Mutations in a minibinder against a Planctomycetota FHA domain

The starting design was a helical minibinder of 90 residues, modelled with its first helix lying across an FHA domain-containing protein from a Planctomycetota bacterium. All structures here were predicted, and the effects of mutations were computed at the interface rather than measured.

Target sequence: MHLQFASASGKFALISEGCRPAGVHRVPEGAVLVGVEGFIRGEEYPLWRGATVVIGRSRSCDISLRRCRSWLALDPAKRDEEKDFKTVSRKHVRLSYIGEDSIEIEDLSSNGTFLDGHRVTRAVIHNLRERSHELVLGSREKLRLEWRASG

Starting design: MSADEFLRRFQQIYLFARQLFRMMLKEGGSVDPEEFYEKMREFSSDLSLDDQIRLFELIYEELREEGEYEQAEYVMLVLEALRREREAQQ

Predicted starting complex, target first:
């Protein structure tokens, strides 16, 4: 089954694939955020063209460290001791998927957003199809922004 | 489904629901409940009916907790339809 998202007026098609189990979920080709280090490690967030997502430690964010499996697995009594968690702002960074393949990054944080090792206030990635990029939020939380081709 | 896999799917479907709702509002000026339902069901179709119901219950609760009341009502429509489907399978 292919699920394709382009716009509210776009086409959604349920494609029955005879050799695949019913209910197999597939992400459309495009930008994907992959958690590499920190509480976000192991998480995967497909992005859809035209979307704007806010990432941070507040549950009000579209992507929140408080919903990450490694954070939820912590003993609640130990959560107050997590200093690296607190280096991430409640609303830390906004990503906007522009056009077909560009990602705009806007820093909203106190402790900084780092793109490929450089602190940024605002940046636009135009070459995601050619190479992945690393995004660090605060002291430890690292994401890889990559282009995932259609399978 | 394992608890780990359930939490993973929750995060992905929650993100999808928020993005879908906002994109539909931005492009169409309003959200067609039937179109929202169909797309949410399609994106979660890999799950059993019982798991879909559990998942949409959690998504509804999270949206309410975070103050997304209008969107939560659209998710409630999905949930109600799933519950009716389960009852019909009795």

Near the beginning of helix 1, binder D4 formed a salt bridge with target R69, while L7, F10 and Y14 lay against a patch made of target R67, R69 and L72. Binder Q11 and Q12 hydrogen-bonded to the target strand running from E43 to Y45. Further along, binder L15, F16 and Q19 covered a largely nonpolar surface including target Y45, W48, V53 and I63, and binder R18 and R22 paired with target D62. Helix 2 placed F43 against target W48, and helix 3 offered E62 and E66 to target R59.

Each design was compared with the reference, meaning the best design up to that point, initially the starting one. All mutations were in the binder.

Design 1. F21Y in helix 1 was combined with A81G in helix 4. Neither original residue had a steady contact with the target. The predicted effect was positive, and this design became the reference. Y21 and G81 also stayed off the target, but the binder shifted and its Q19 gained a hydrogen bond to the backbone of target W48. Any benefit was presumably indirect, and the contacts did not reveal which mutation was responsible.

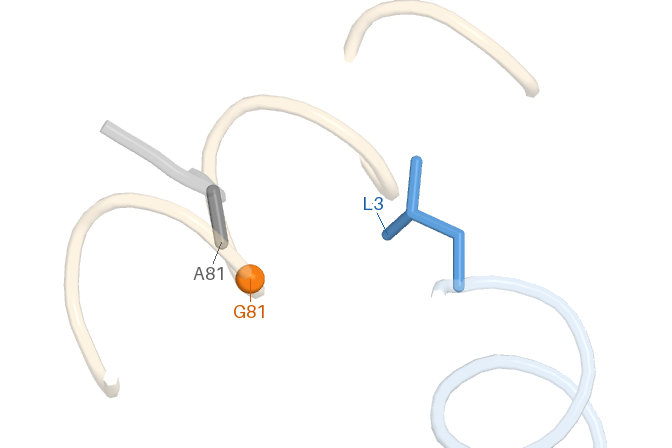
A81G near target L3, with the old side chain in gray, the new one in orange and target residues in blue. In every panel, a dashed line is a polar contact in that particular model; the text goes by what most predictions agree on, which may be fewer bonds.

Design 2. R8F and K26R both changed helix 1. Binder R8 had rested against target R69, bringing like charges together, and K26 had no stable contact. The pair was predicted to be helpful, and the design replaced the reference, carrying F21Y and A81G with it. F8 lay against target E43, E44 and R69, while binder R26 hydrogen-bonded to the backbone of target G50. The ring probably relieved repulsion and covered more surface, and the arginine offered longer reach than lysine, although their contributions could not be separated.

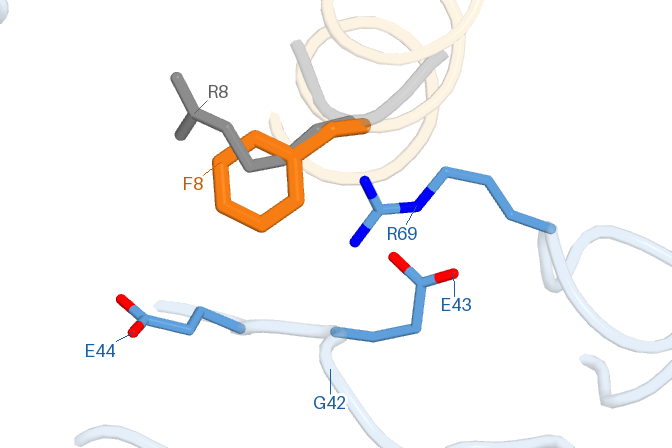
R8F beside target G42, E43, E44 and R69.

Design 3. E34R altered a helix 2 residue with no lasting target contact, and S45G altered a loop residue that only grazed target R26. Together they were predicted to be harmless but no improvement, so design 2 remained the reference. In a shifted pose, R34 brushed target I15, G45 made a backbone-to-backbone hydrogen bond with target G23, and binder F43 made a backbone hydrogen bond to target H25. These additions at the rim apparently brought no net gain.

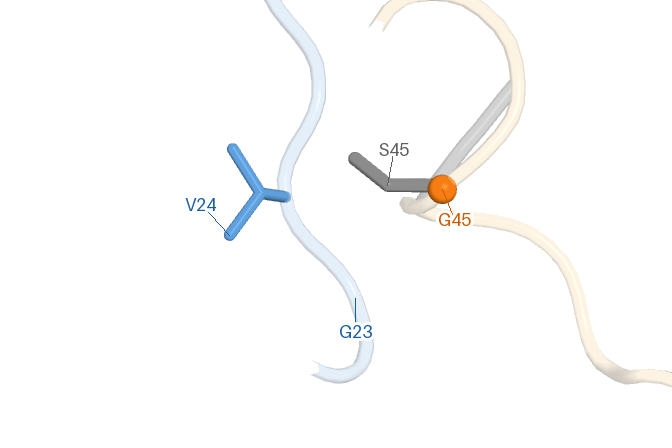
S45G near target G23 and V24, with the old binder laid onto the new pose.

Design 4. E34R was paired with K39R, also in helix 2, where neither original side chain engaged the target. The predicted effect was neutral, and neither mutation was kept. Both arginines likewise lacked steady contacts, which probably explained the indifference.

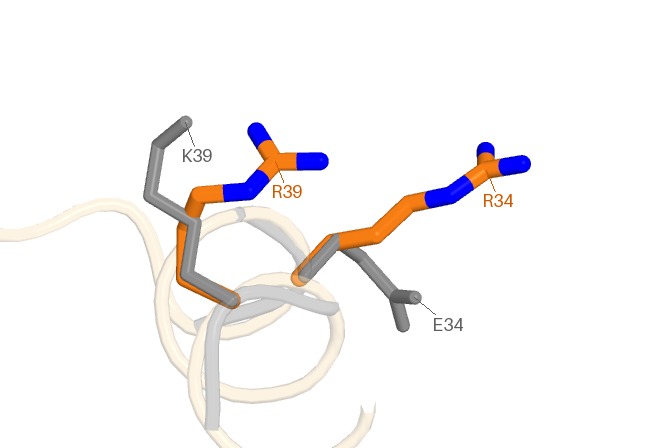
E34R and K39R, with the old binder laid onto the new pose and no target residue close enough to draw.

Design 5. F10E and Q11I changed neighbors in helix 1. F10 had leaned on target R67, while Q11 had hydrogen-bonded to target E43, Y45 and the backbone of R67. This combination was predicted to be very harmful and was discarded. No reliable binding pose emerged, so new contacts could not be read. Isoleucine cannot form the side-chain hydrogen bonds of glutamine, and glutamate lacks the flat face of a ring, so either loss may have mattered.

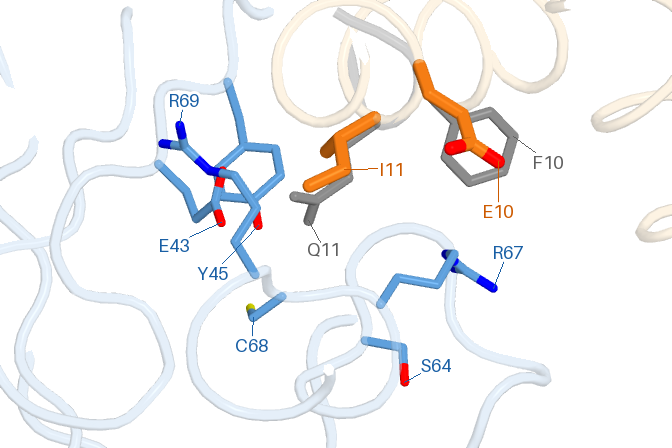
Q11I and F10E laid onto the earlier pose, near target E43, Y45, R67 and R69.

Design 6. R26F replaced the helix 1 arginine bonded to the backbone of target G50, and F43R replaced the helix 2 ring that lay against target H25 and W48. The predicted effect was negative, leaving the reference unchanged. F26 found no steady partner, and R43 kept contact with W48 but not H25. The binder shifted and its R22 gained a hydrogen bond to the backbone of target T52, which seemingly did not make up for the losses.

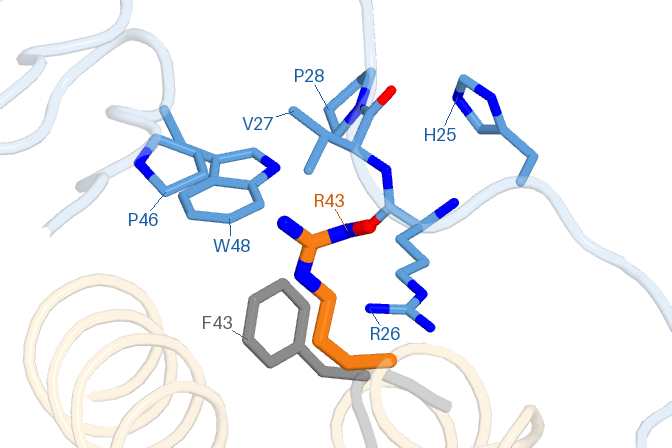
F43R among target H25, P28, P46 and W48.

Design 7. F8Y added a hydroxyl to the ring resting on target E43, E44 and R69, and E65A removed a helix 3 side chain that had formed a salt bridge with target R59. The predicted effect was strongly negative, and both were dropped. The binder adopted a different pose, with Y8 against target V27, P28, V32 and P46 and hydrogen-bonded to the backbone of P28, while A65 had no steady contact. The hydroxyl may have fitted the original site poorly, or the lost salt bridge may have helped to orient the binder.

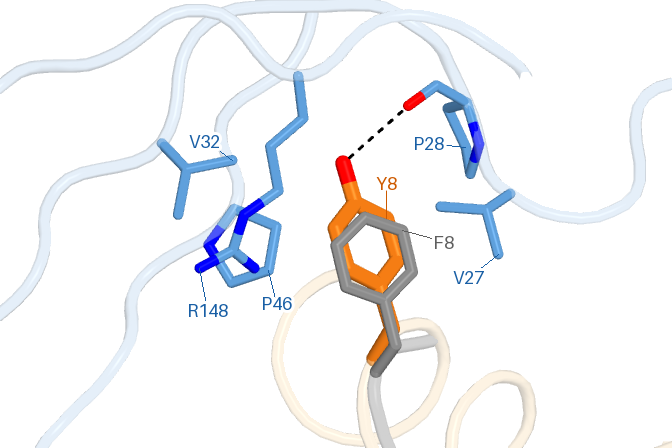
F8Y near target V27, P28, V32 and P46, with the old binder laid onto the new pose.

Design 8. F10D and Q19N shortened side chains in helix 1. F10 had contacted target R67, and Q19 had lain over target A51 and V53. The mutations were predicted to be highly harmful and were not retained. The model could not place the binder with confidence. As in design 5, an acid had replaced F10, suggesting that opposite charge was no substitute for a ring beside R67. However, asparagine may also have been too short at position 19, and both new residues favor helices less than the old ones.

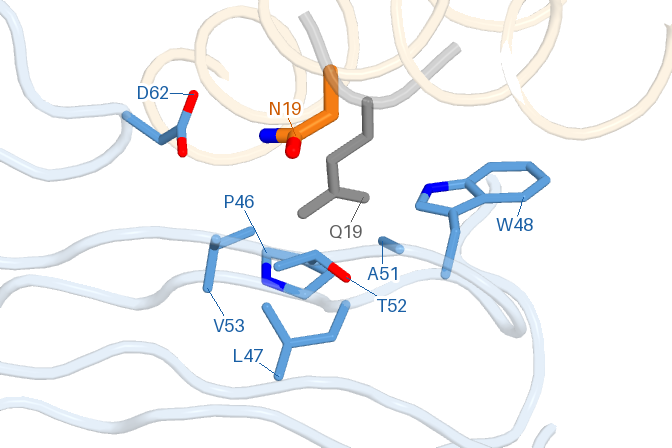
Q19N laid onto the earlier pose, near target W48, A51 and V53.

Design 9. D4E lengthened the helix 1 acid paired with target R69, and F8R restored the starting arginine in place of the ring on target E43, E44 and R69. The predicted effect was sharply negative, so the reference stood. E4 kept the salt bridge, but R8 again sat beside R69 without the ring's contacts to E43 and E44. The binder shifted, and its Q11, Q12 and L15 lost packing against target Y45, P46 and V53, respectively, despite new contacts to target T52 and G23. Renewed repulsion was a likely cause, consistent with design 2, though D4E may have contributed.

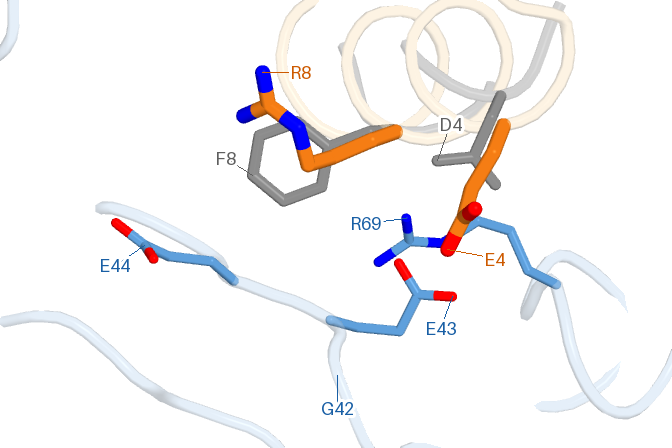
F8R and D4E near target E43, E44 and R69.

Design 10. F8L exchanged the same ring for an aliphatic side chain, and E42M changed a helix 2 residue that scarcely reached target R26. This pair was predicted to be harmful and was set aside. In a shifted pose, L8 touched R69 but not E43 or E44, and M42 met target F12. Leucine probably covered too little of the site, implying that hydrophobicity alone was insufficient.

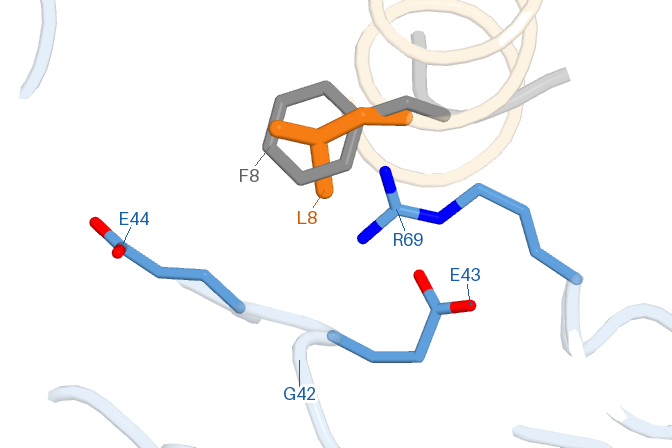
F8L beside target E43, E44 and R69.

Design 11. R18H was made together with E42K. In helix 1, R18 had formed a salt bridge with target D62 and a hydrogen bond to the backbone of target S60, whereas E42 was only marginally in contact. The predicted effect was severely negative, and neither was adopted. H18 retained just a hydrogen bond to D62, and K42 had no stable contact. As the binder shifted, its R22 reached the backbone of target T52, but L7 left target L72 and L15 left target V53. Histidine, shorter and mostly uncharged, was probably a poor substitute for arginine here.

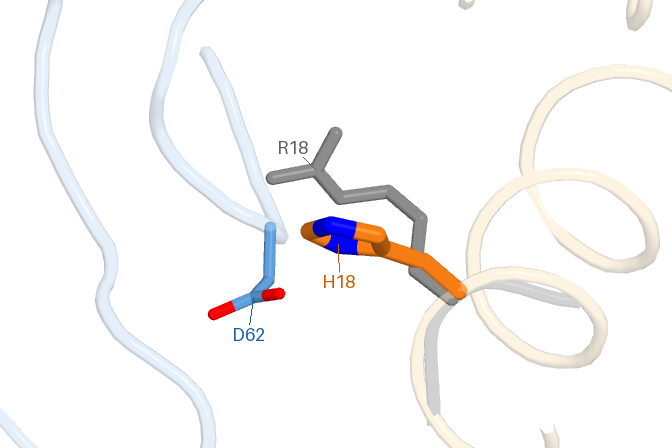
R18H beside target D62, with the old binder laid onto the new pose.

Design 12. F8N put a small amide in place of the ring on target E43, E44 and R69, and D46S changed a loop residue lying against target H25. The mutations were predicted to be harmful, and design 2 stayed the reference. N8 hydrogen-bonded to target E43 and the backbone of R67, while S46 hardly touched H25. With the pose shifted, binder D4 and L7 left target R69, and D4 moved to target R59, R67 and L72. The new polar contacts apparently could not replace the lost packing.

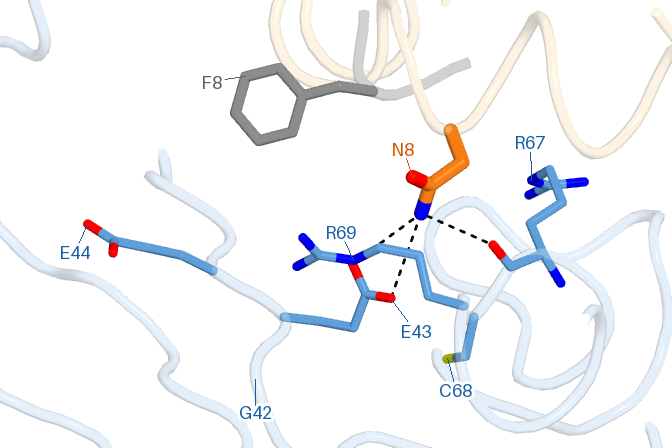
F8N near target E43, E44, R67 and R69.

Design 13. Q11H replaced the glutamine linking target E43, Y45 and R67, and D46L replaced the aspartate against target H25. The predicted effect was strongly negative, and both were rejected. No dependable pose was obtained. Together with design 5, this suggested that position 11 needed the reach and bonding pattern of glutamine, although it was never mutated alone.

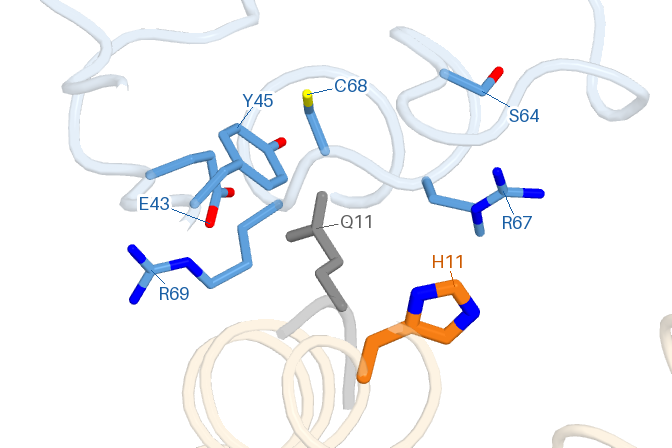
Q11H laid onto the earlier pose, near target E43, Y45 and R67.

Design 14. Q12E and Y14I both lay in helix 1. Q12 had hydrogen-bonded to the backbone of target E44 and touched P46, and Y14 had rested on target R67. The pair was predicted to be very harmful and was not carried forward. The binder's placement was too uncertain to assign contacts. Glutamate would lose the amide donor and add negative charge near target E44, while isoleucine would remove a ring from R67. Either could have accounted for the result.

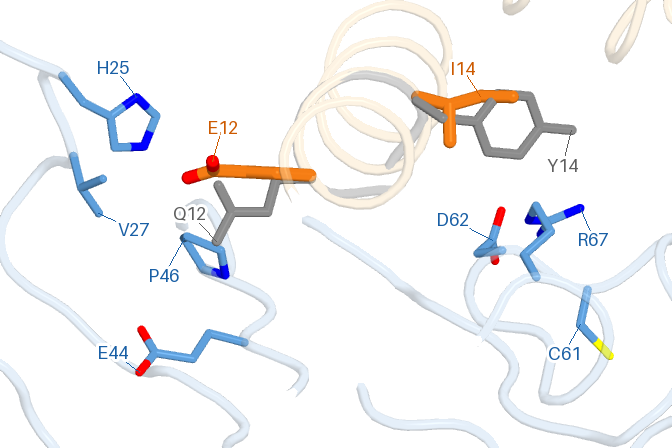
Q12E and Y14I laid onto the earlier pose, near target E44, P46 and R67.

Design 15. F16L changed the helix 1 ring against target W48, and E65Q neutralized the partner of target R59. The predicted effect was negligible, and the reference was kept. L16 touched target P28 and W48, and Q65 hydrogen-bonded to R59. In a shifted pose, binder Q19 gained contacts with target P46 and L47 and binder L20 reached W48, while L7 left target L72. Both substitutions preserved a version of the original interaction, which probably explained the tolerance.

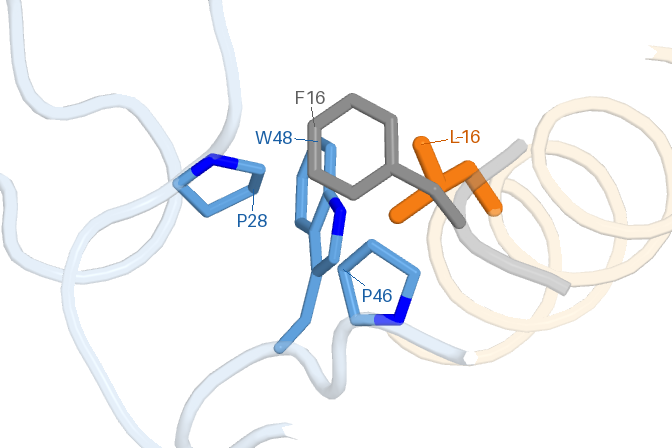
F16L among target P28, P46 and W48.

Design 2 was the best overall, carrying R8F, F21Y, K26R and A81G. Its interface was confidently modelled and was predicted to be far better than that of the starting design.

Final design: MSADEFLFRFQQIYLFARQLYRMMLREGGSVDPEEFYEKMREFSSDLSLDDQIRLFELIYEELREEGEYEQAEYVMLVLEGLRREREAQQ

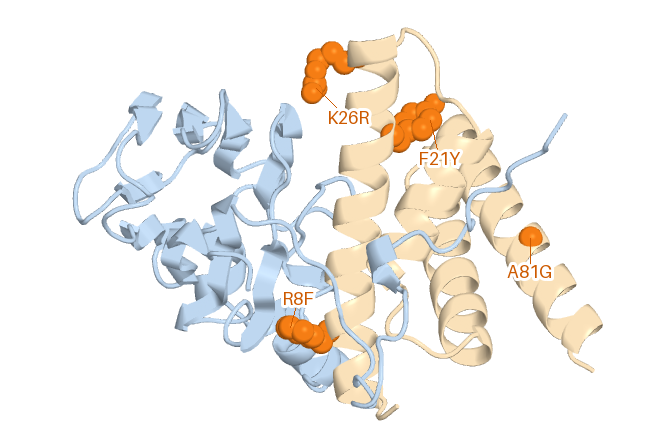
The final complex, with the target in pale blue, the binder in pale orange and side chains that differ from the start as orange spheres.

The predictions favored an interface carried by helix 1, though paired mutations left every single-position preference an inference. Around target R67 and R69, they favored aromatic rings at binder positions 8, 10 and 14, specifically phenylalanine at 8, with D4 and L7 alongside. The target strand from E43 to Y45 was best met by glutamines at 11 and 12. Nonpolar side chains at binder 15, 16 and 43 suited the surface around target Y45 and W48, with leucine tolerated at 16 and Q19 covering target A51 and V53. The preferred design also set binder R18 and R22 against target D62, binder R26 against the backbone of target G50, and helix 3 glutamates against target R59, with glutamine tolerated at 65. Binder positions 34, 39 and 45 accepted the changes tried. The predictions argued against a positive charge or a smaller side chain at 8, an acid at 10 or 12, replacing Q11 or R18, and giving up central packing for extra hydrogen bonds.